Target, an ANTAR domain-containing protein from Streptomyces (possibly just one domain of it): MTSSAHDATPTTAESRLRDEVERLRTENRQLHRALASHAVVDQAIGVLTVLGQITPQDGFTVLREASQHTNTRLSAVAEQVLKHAQGAALPEVLRAELRAALARHTGPRSDSSP

Starting nanobody: EVQLVESGGGLVQPGGSLRLSCAASGRTSSIEGLGWFRQAPGKGRELVASISIRYGATYYPDSVEGRFTISRDNAKRMVYLQMNSLRAEDTAVYYCAAGYDLDSDDDFDYWGQGTQVTVSS

The two are predicted to dock like this:
Amino acid sequence: MTSSAHDATPTTAESRLRDEVERLRTENRQLHRALASHAVVDQAIGVLTVLGQITPQDGFTVLREASQHTNTRLSAVAEQVLKHAQGAALPEVLRAELRAALARHTGPRSDSSP
Amino acid sequence: EVQLVESGGGLVQPGGSLRLSCAASGRTSSIEGLGWFRQAPGKGRELVASISIRYGATYYPDSVEGRFTISRDNAKRMVYLQMNSLRAEDTAVYYCAAGYDLDSDDDFDYWGQGTQVTVSS
């Protein structure tokens, strides 16, 4: 009596390869999500450098402070900043936090005539 | 994928100092956020320091501001936490964390195993 040659039970090597493929797919998805988020955050930082006359480092800090104080994801805050730059109103809580954070990171301005 | 290994924890007296180290290995080129978290028994995990790689911006909660400093050595792929003026309430397991996303509050992609810090008189 011959055994079936159609046994599809994976070997240990095949099982390890399946696990590795799934790990790589998970890592790939994580990287793709990060790339989309980076773009939005970087664009919002650009807006904040103009609005606050601050460095990109400070712009990131402003976004992060607002994100933490409003319990809102950084990328969601960034999206609101971009919409605001295009004319949309900011939600009032977020507007207050961004204004406060910008003020904390804006240095003294030389507005007076010499 | 990234692996993180903490070291430098231990027992220290109040007012003392410790420096924690975190060695990063694997594919680190896409990492954009690094942080240190702590978890005391029966409490949630809390962020105590973070740094944005792209922007170099650091963040500290009020509870550790002025006492803790995060830094990194890119060439050695190391992240450090300098802890000064330690207090009993700083007793916790400290974790190094790394993420791809700039939006990295408590949702970092990679975590170390943790190193115990105990501050006792």

The site was mostly helical. It took in target residues from R23 to I45, including H38 and D42, a stretch from P56 to H69 with aromatic F60 and basic R64, and the loop residue R73 with neighboring L74 and S75. Both chains are numbered sequentially, without antibody numbering. All structures were generated by a model, and effects on binding were predicted by scoring them, not measured. Each design was built on and compared with the current lead, initially the starting nanobody. Replacements always refer to the binder.

The first design combined R54M, Y55K and G56E in CDR2 with Y110R in CDR3. R54 had formed a salt bridge with target D42 and a hydrogen bond with H38, while Y55 bonded to D42 and lay against I45, P56 and F60. G56 and Y110 only grazed the target. Predicted binding was sharply reduced, and no reliable pose emerged. Losing both partners of D42, along with the ring covering the nonpolar patch, was a plausible cause.

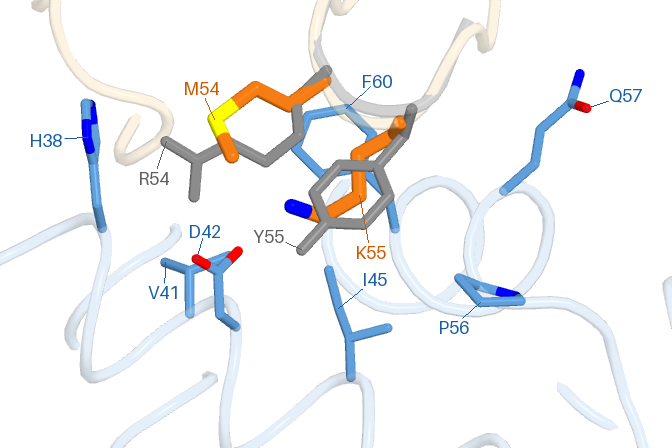
Y55K and R54M near target H38, D42 and F60, with the variant laid onto the earlier pose (old side chains gray, new ones orange, target residues blue). Throughout, dashed lines are the polar contacts of just the one model drawn; the discussion ignores those that don't recur across predictions.

Next came S30I in CDR1, S52T and I53V in CDR2, and D109P in CDR3. S52 had rested on target F60, S30 and D109 brushed L31 and Q30 respectively, and I53 had no lasting contact. The design was superior by the score and became the current lead. I30 now packed against target L31, and T52 stayed on F60. The added nonpolar contact may have helped, though no replacement was tested alone.

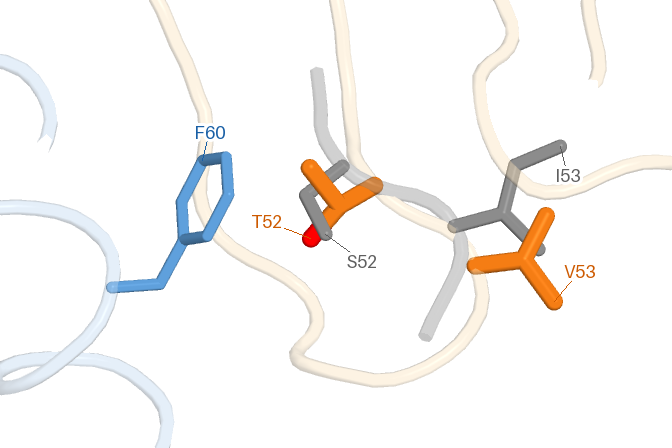
S52T and I53V beside target F60.

R27Y, Y55L, Y59F and Y110F were tried together. Y55 had spanned target D42 and the F60 patch, Y110 bonded to E27, and R27 and Y59 made only glancing contacts. By the model, this design was much less likely to bind, and its placement was uncertain. Leucine is nonpolar but cannot supply tyrosine's flat ring or its hydroxyl for D42.

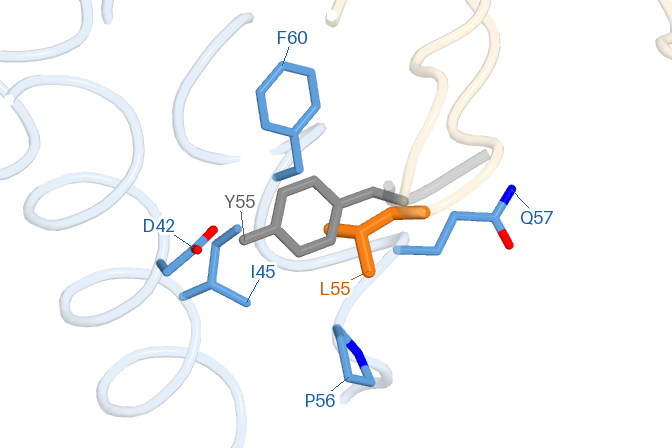
Y55L near target D42, I45, P56 and F60.

A57Y and D103S changed an alanine lying on target F60 and a CDR3 aspartate that hydrogen-bonded to L74 and S75. The result was far inferior by the score, with no dependable pose. Serine may have been too short to keep those bonds, or the new tyrosine may have crowded F60.

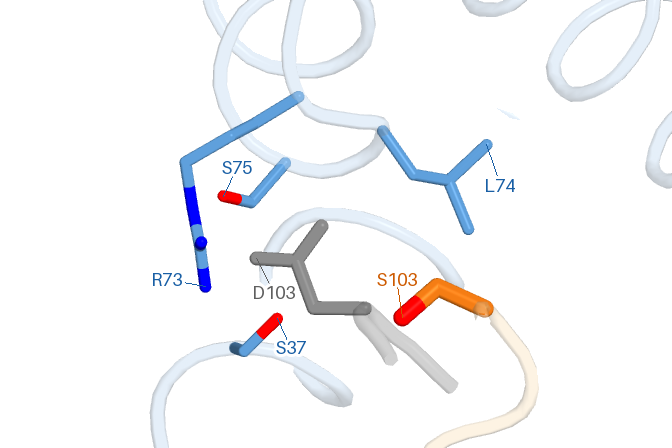
D103S near target R73, L74 and S75, with the variant laid onto the earlier pose.

Another design paired Y55Q, at the tyrosine between target D42 and F60, with T58Y, at a residue whose backbone bonded to target R64. Predicted binding was greatly reduced, and the model settled on no clear arrangement. Glutamine can donate a hydrogen bond but offers little nonpolar surface, which suggested that polarity alone did not suffice at 55.

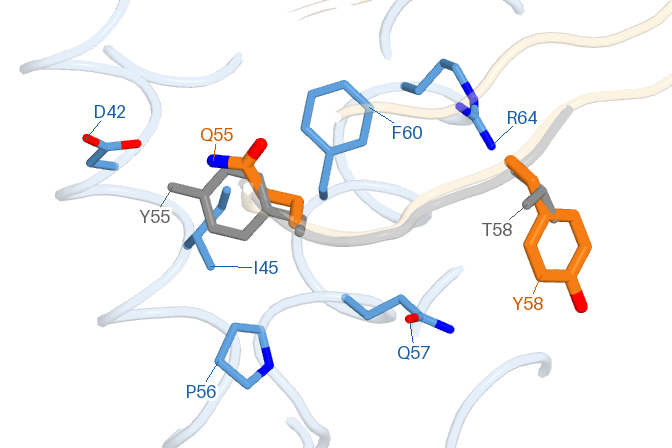
Y55Q and T58Y near target D42, F60 and R64, with the variant laid onto the earlier pose.

E32S, A57E and Y100F touched all three CDRs. E32 had leaned on target H38 and A57 on F60, while Y100 packed against Q30 and L31 and hydrogen-bonded to Q30 and, through its backbone, H38. The model rated binding much less likely and gave no trustworthy pose. A charge beside F60, the missing hydroxyl or the shorter side chain at H38 could each have contributed.

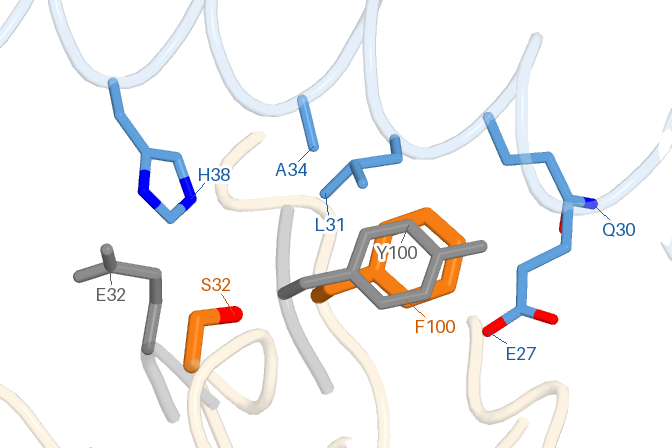
Y100F and E32S near target Q30, L31 and H38.

E32D, G99A and D101S followed. E32 had contacted target H38, D101 sat against A34, and G99 had no regular partner. Predicted binding was improved, and this became the current lead. D32 kept the H38 contact, S101 reached both A34 and H38, and the backbones of Y55 and G56 gained bonds to target Q57. A small neutral residue may have fitted the helix face better at 101, but the credit could not be divided.

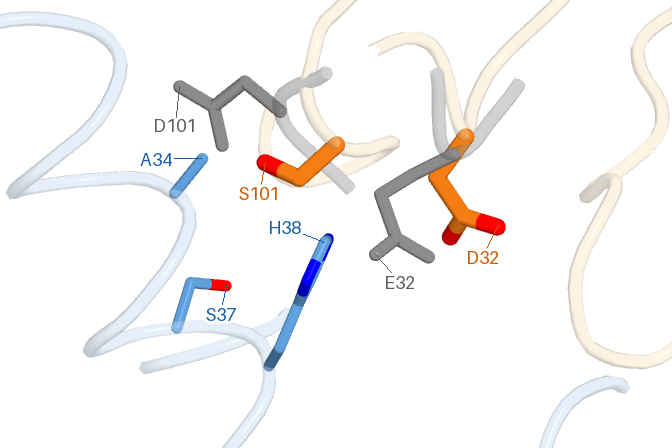
D101S and E32D near target A34, S37 and H38.

D32T and S101G then altered two of the new residues, both touching target H38, with S101 also on A34. The design scored as far inferior and could not be placed reliably. Removing the carboxylate near H38 may have mattered, as may the extra flexibility of glycine in CDR3.

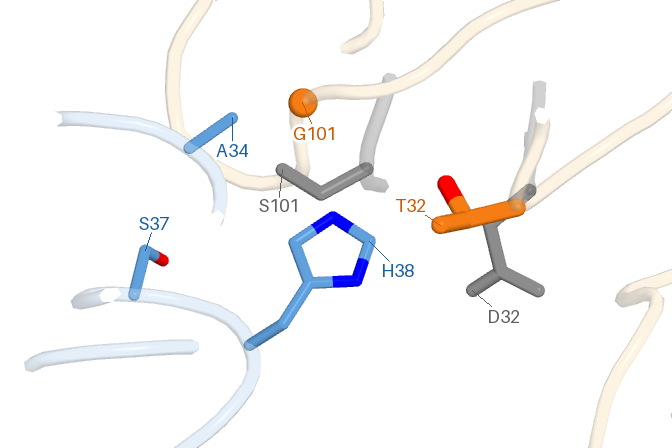
S101G and D32T near target A34, S37 and H38.

Y55N was combined with S101L, S104T and P109A. Y55 had engaged target D42, Q57 and the F60 patch, S101 lay on A34 and H38, S104 met R73, and P109 skimmed Q30. Binding was much less likely by the model, which found no convincing pose. Asparagine probably left the patch uncovered, and leucine may have been too bulky at 101.

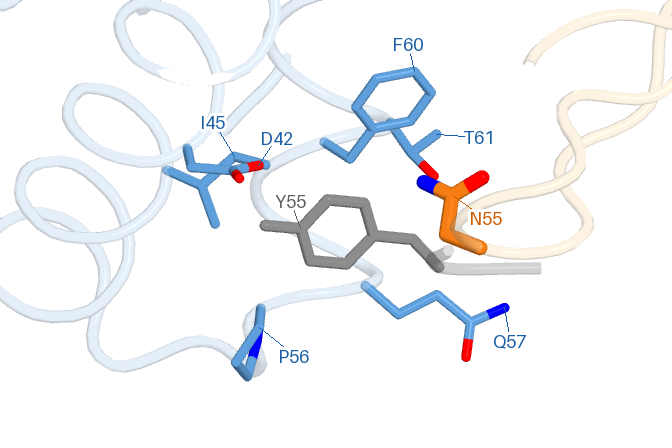
Y55N near target D42, I45, Q57 and F60.

R27E and Y100H replaced a CDR1 arginine that was salt-bridged to target E27 and the tyrosine lying on target Q30 and L31. Predicted binding was reduced. H100 kept the tyrosine's contacts, but the new glutamate sat close to the target's own E27, making charge repulsion the likelier explanation.

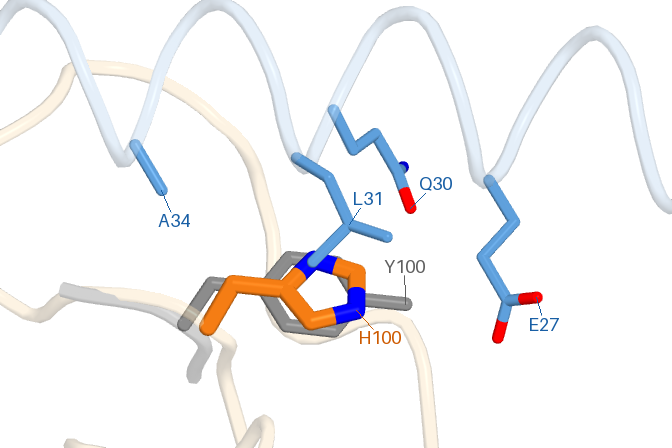
Y100H near target E27, Q30 and L31.

In the design with R54N, Y59W and L102F, the outgoing R54 had contacted target H38 and D42, Y59 covered R64, E65 and Q68, and L102 touched F60 and bonded to R64 through its backbone. It was inferior by the score. N54 made no stable contact, W59 lost E65, and F102 kept F60 but lost the R64 bond. The missing salt bridge to D42 was a likely cost.

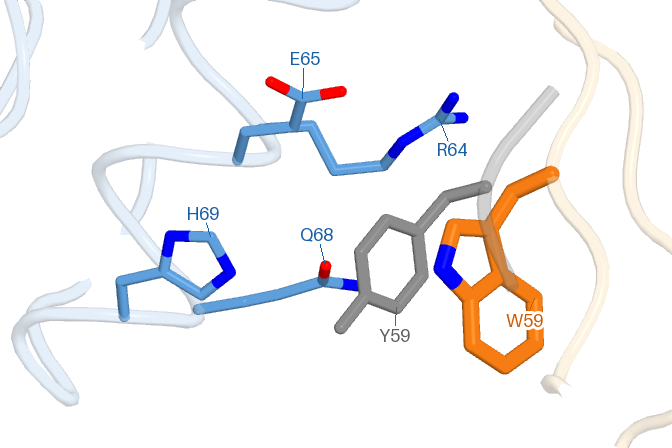
Y59W near target R64, E65 and Q68.

Y59Q and D103G removed the ring over target R64, E65 and Q68 and the aspartate that paired with R73 and bonded to L74 and S75. Predicted binding was steeply reduced. Q59 still met R64 and hydrogen-bonded to Q68, but G103 hardly reached L74, and L102 left F60. CDR3 appeared to have lost an anchor.

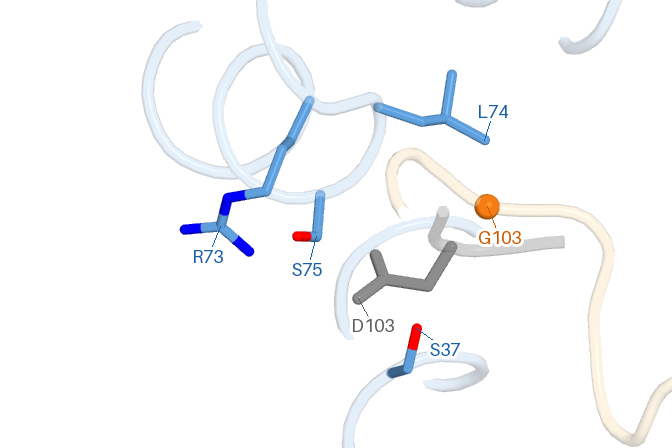
D103G near target R73, L74 and S75.

R54H, A57Y and D103Y put rings in place of residues contacting target H38 and D42, F60, and R73 through S75, respectively. The model judged this design less likely to bind. H54 had no consistent partner, Y57 spread over the F60 patch, and Y103 lay among target S37, H38, V41, F60 and L74. Y103 also bonded to D42, while Y55 no longer did. The new packing apparently did not repay the lost salt bridges.

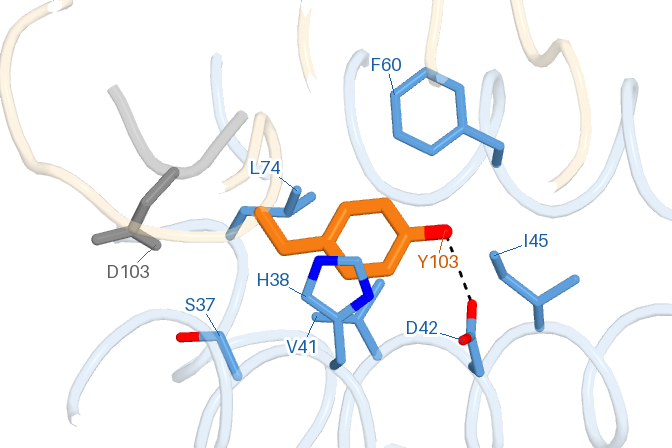
D103Y among target H38, V41, D42 and F60, with the old binder laid onto the new pose.

I30L and T52S were conservative replacements at residues packed on target L31 and F60, the second restoring the starting serine. This design was more likely to bind, by the model, and became the current lead. Both contacts persisted, while Y100 gained packing and a hydrogen bond with target E27, and D103 bonded to S37. Subtle reseating of the loops may have been responsible, since the contacts at 30 and 52 did not explain the gain.

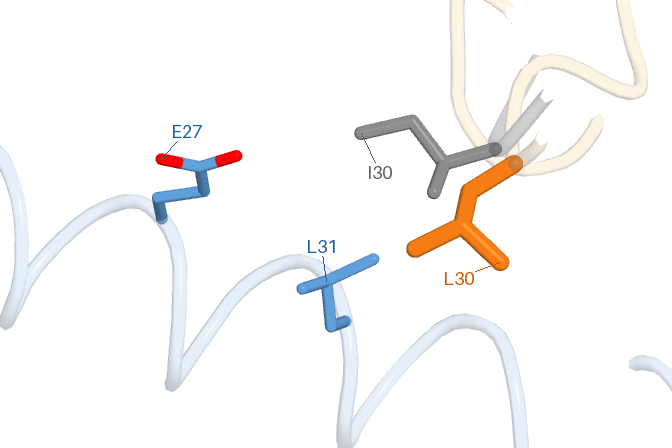
I30L near target E27 and L31.

R54K, Y55L, A57I and L102V changed both partners of target D42 and, in Y55, A57 and L102, much of the cover over F60. The design was far inferior by the score and lacked a credible pose. Keeping a positive charge at 54 and nonpolar side chains elsewhere was not enough, suggesting that shape mattered too.

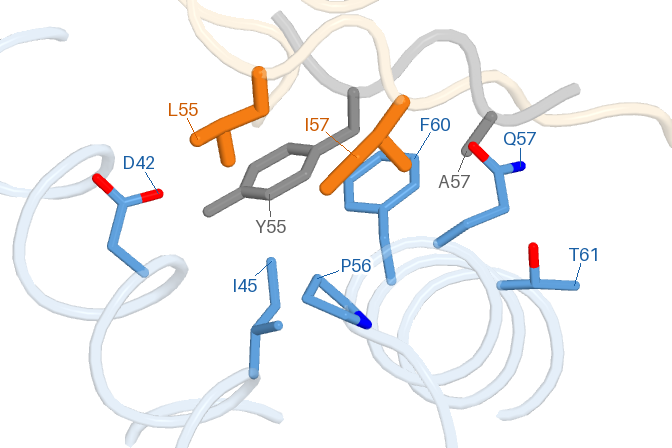
Y55L and A57I near target D42, I45, P56 and F60.

G56S and D103F replaced a glycine whose backbone bonded to target Q57 and the aspartate linking S37, R73, L74 and S75. Predicted binding was reduced. S56 only brushed Q57, and F103 packed on target V41, F60 and L74, with a backbone bond to S75 but no salt bridge. As with tyrosine, a ring at 103 seemed to compensate only in part.

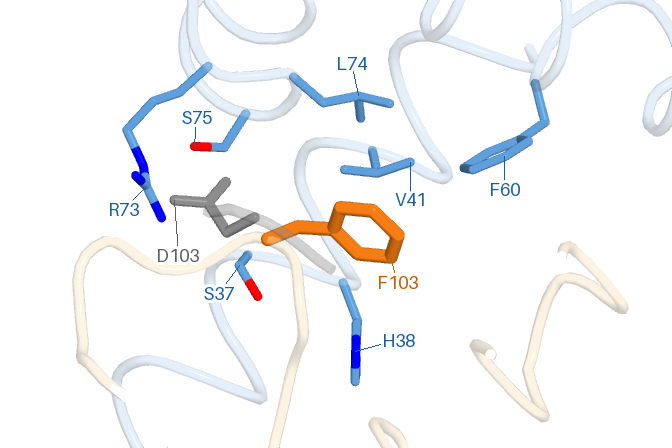
D103F near target V41, F60, R73 and L74.

D32S came with Y100R. D32 had hydrogen-bonded to target H38, while Y100 bonded to E27 and packed along E27, Q30 and L31. By the model, the pair made binding much less likely. R100 formed a salt bridge with target E27 and kept L31 but lost Q30, and S32 touched H38 without bonding to it. The new charge pair seemingly could not make up for the ring and the H38 bond.

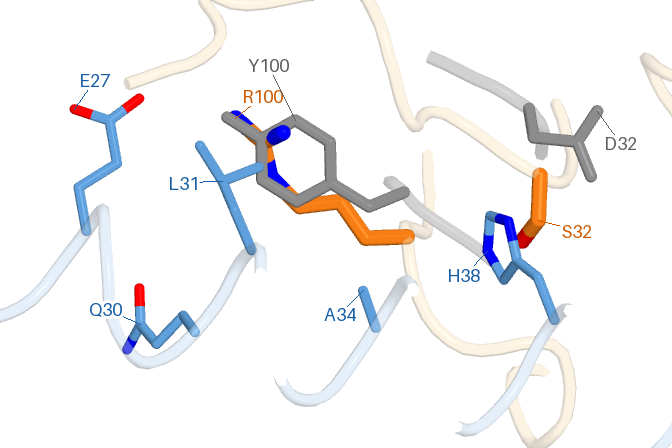
Y100R and D32S near target E27, Q30, L31 and H38.

Y59F, D103L and Y110L were also combined. Y59 had covered target R64, E65 and Q68, D103 held its polar network around R73, and Y110 was marginal at E27. Predicted binding was heavily reduced, leaving the pose unresolved. Leucine at 103 offered neither a carboxylate nor a broad ring, a probable reason.

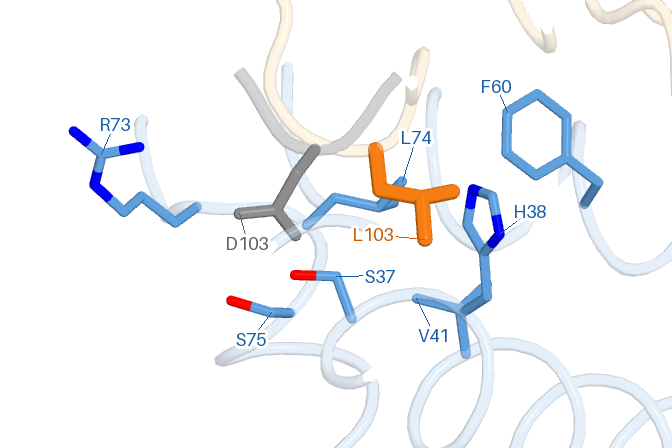
D103L near target S37, R73, L74 and S75.

D105N and D107P neutralized two CDR3 aspartates. D105 had paired with target R64 and bonded to Q68, and D107 had paired with R73. The score placed the design far below the current lead, with no reliable pose. Both salt bridges became impossible, and proline may also have distorted the loop.

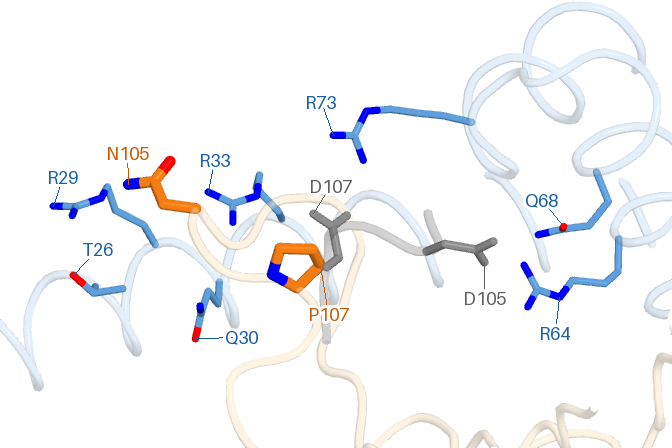
D105N and D107P near target R64, Q68 and R73, with the variant laid onto the earlier pose.

The best design overall was the lead produced by I30L and T52S. It differed from the start by S30L, E32D, I53V, G99A, D101S and D109P, was far superior to it by the score, and had a confidently modelled interface.

Final nanobody: EVQLVESGGGLVQPGGSLRLSCAASGRTSLIDGLGWFRQAPGKGRELVASISVRYGATYYPDSVEGRFTISRDNAKRMVYLQMNSLRAEDTAVYYCAAAYSLDSDDDFPYWGQGTQVTVSS

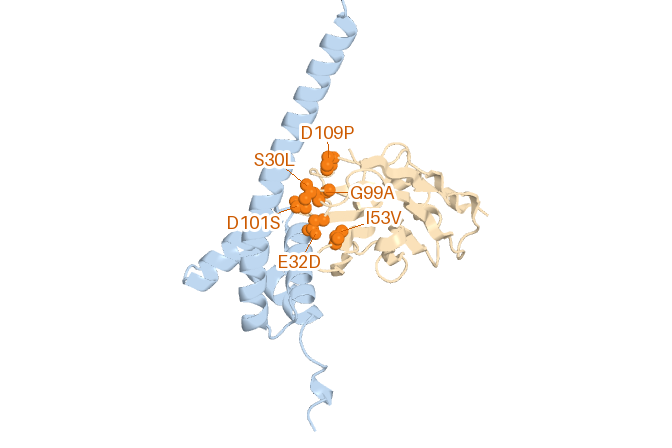
The final complex, with the target pale blue, the binder pale orange and side chains that differ from the start as orange spheres.

The predictions favored a binder that covered the target's nonpolar patch at I45, P56 and F60 while matching the surrounding charges. In CDR2, that meant Y55 lying on the patch and bonding to target D42, R54 pairing with D42, small residues at 52, 56 and 57, and Y59 over target R64 and Q68. In CDR3, it meant Y100 along target E27, Q30 and L31, a small serine at 101, L102 on F60, and aspartates at 103, 105 and 107 facing target R64 and R73. CDR1 was best with R27 opposite target E27, leucine at 30 against L31, and aspartate at 32 beside H38.

The model disfavored every design that replaced Y55, R54, Y100 or D103, as well as those that removed the acid at 32, neutralized 105 and 107, or put an acid opposite target E27. Because replacements always came in groups, these were patterns rather than isolated effects. The predicted gains came from modest changes around the main contacts that left the aromatic and charged anchors in place.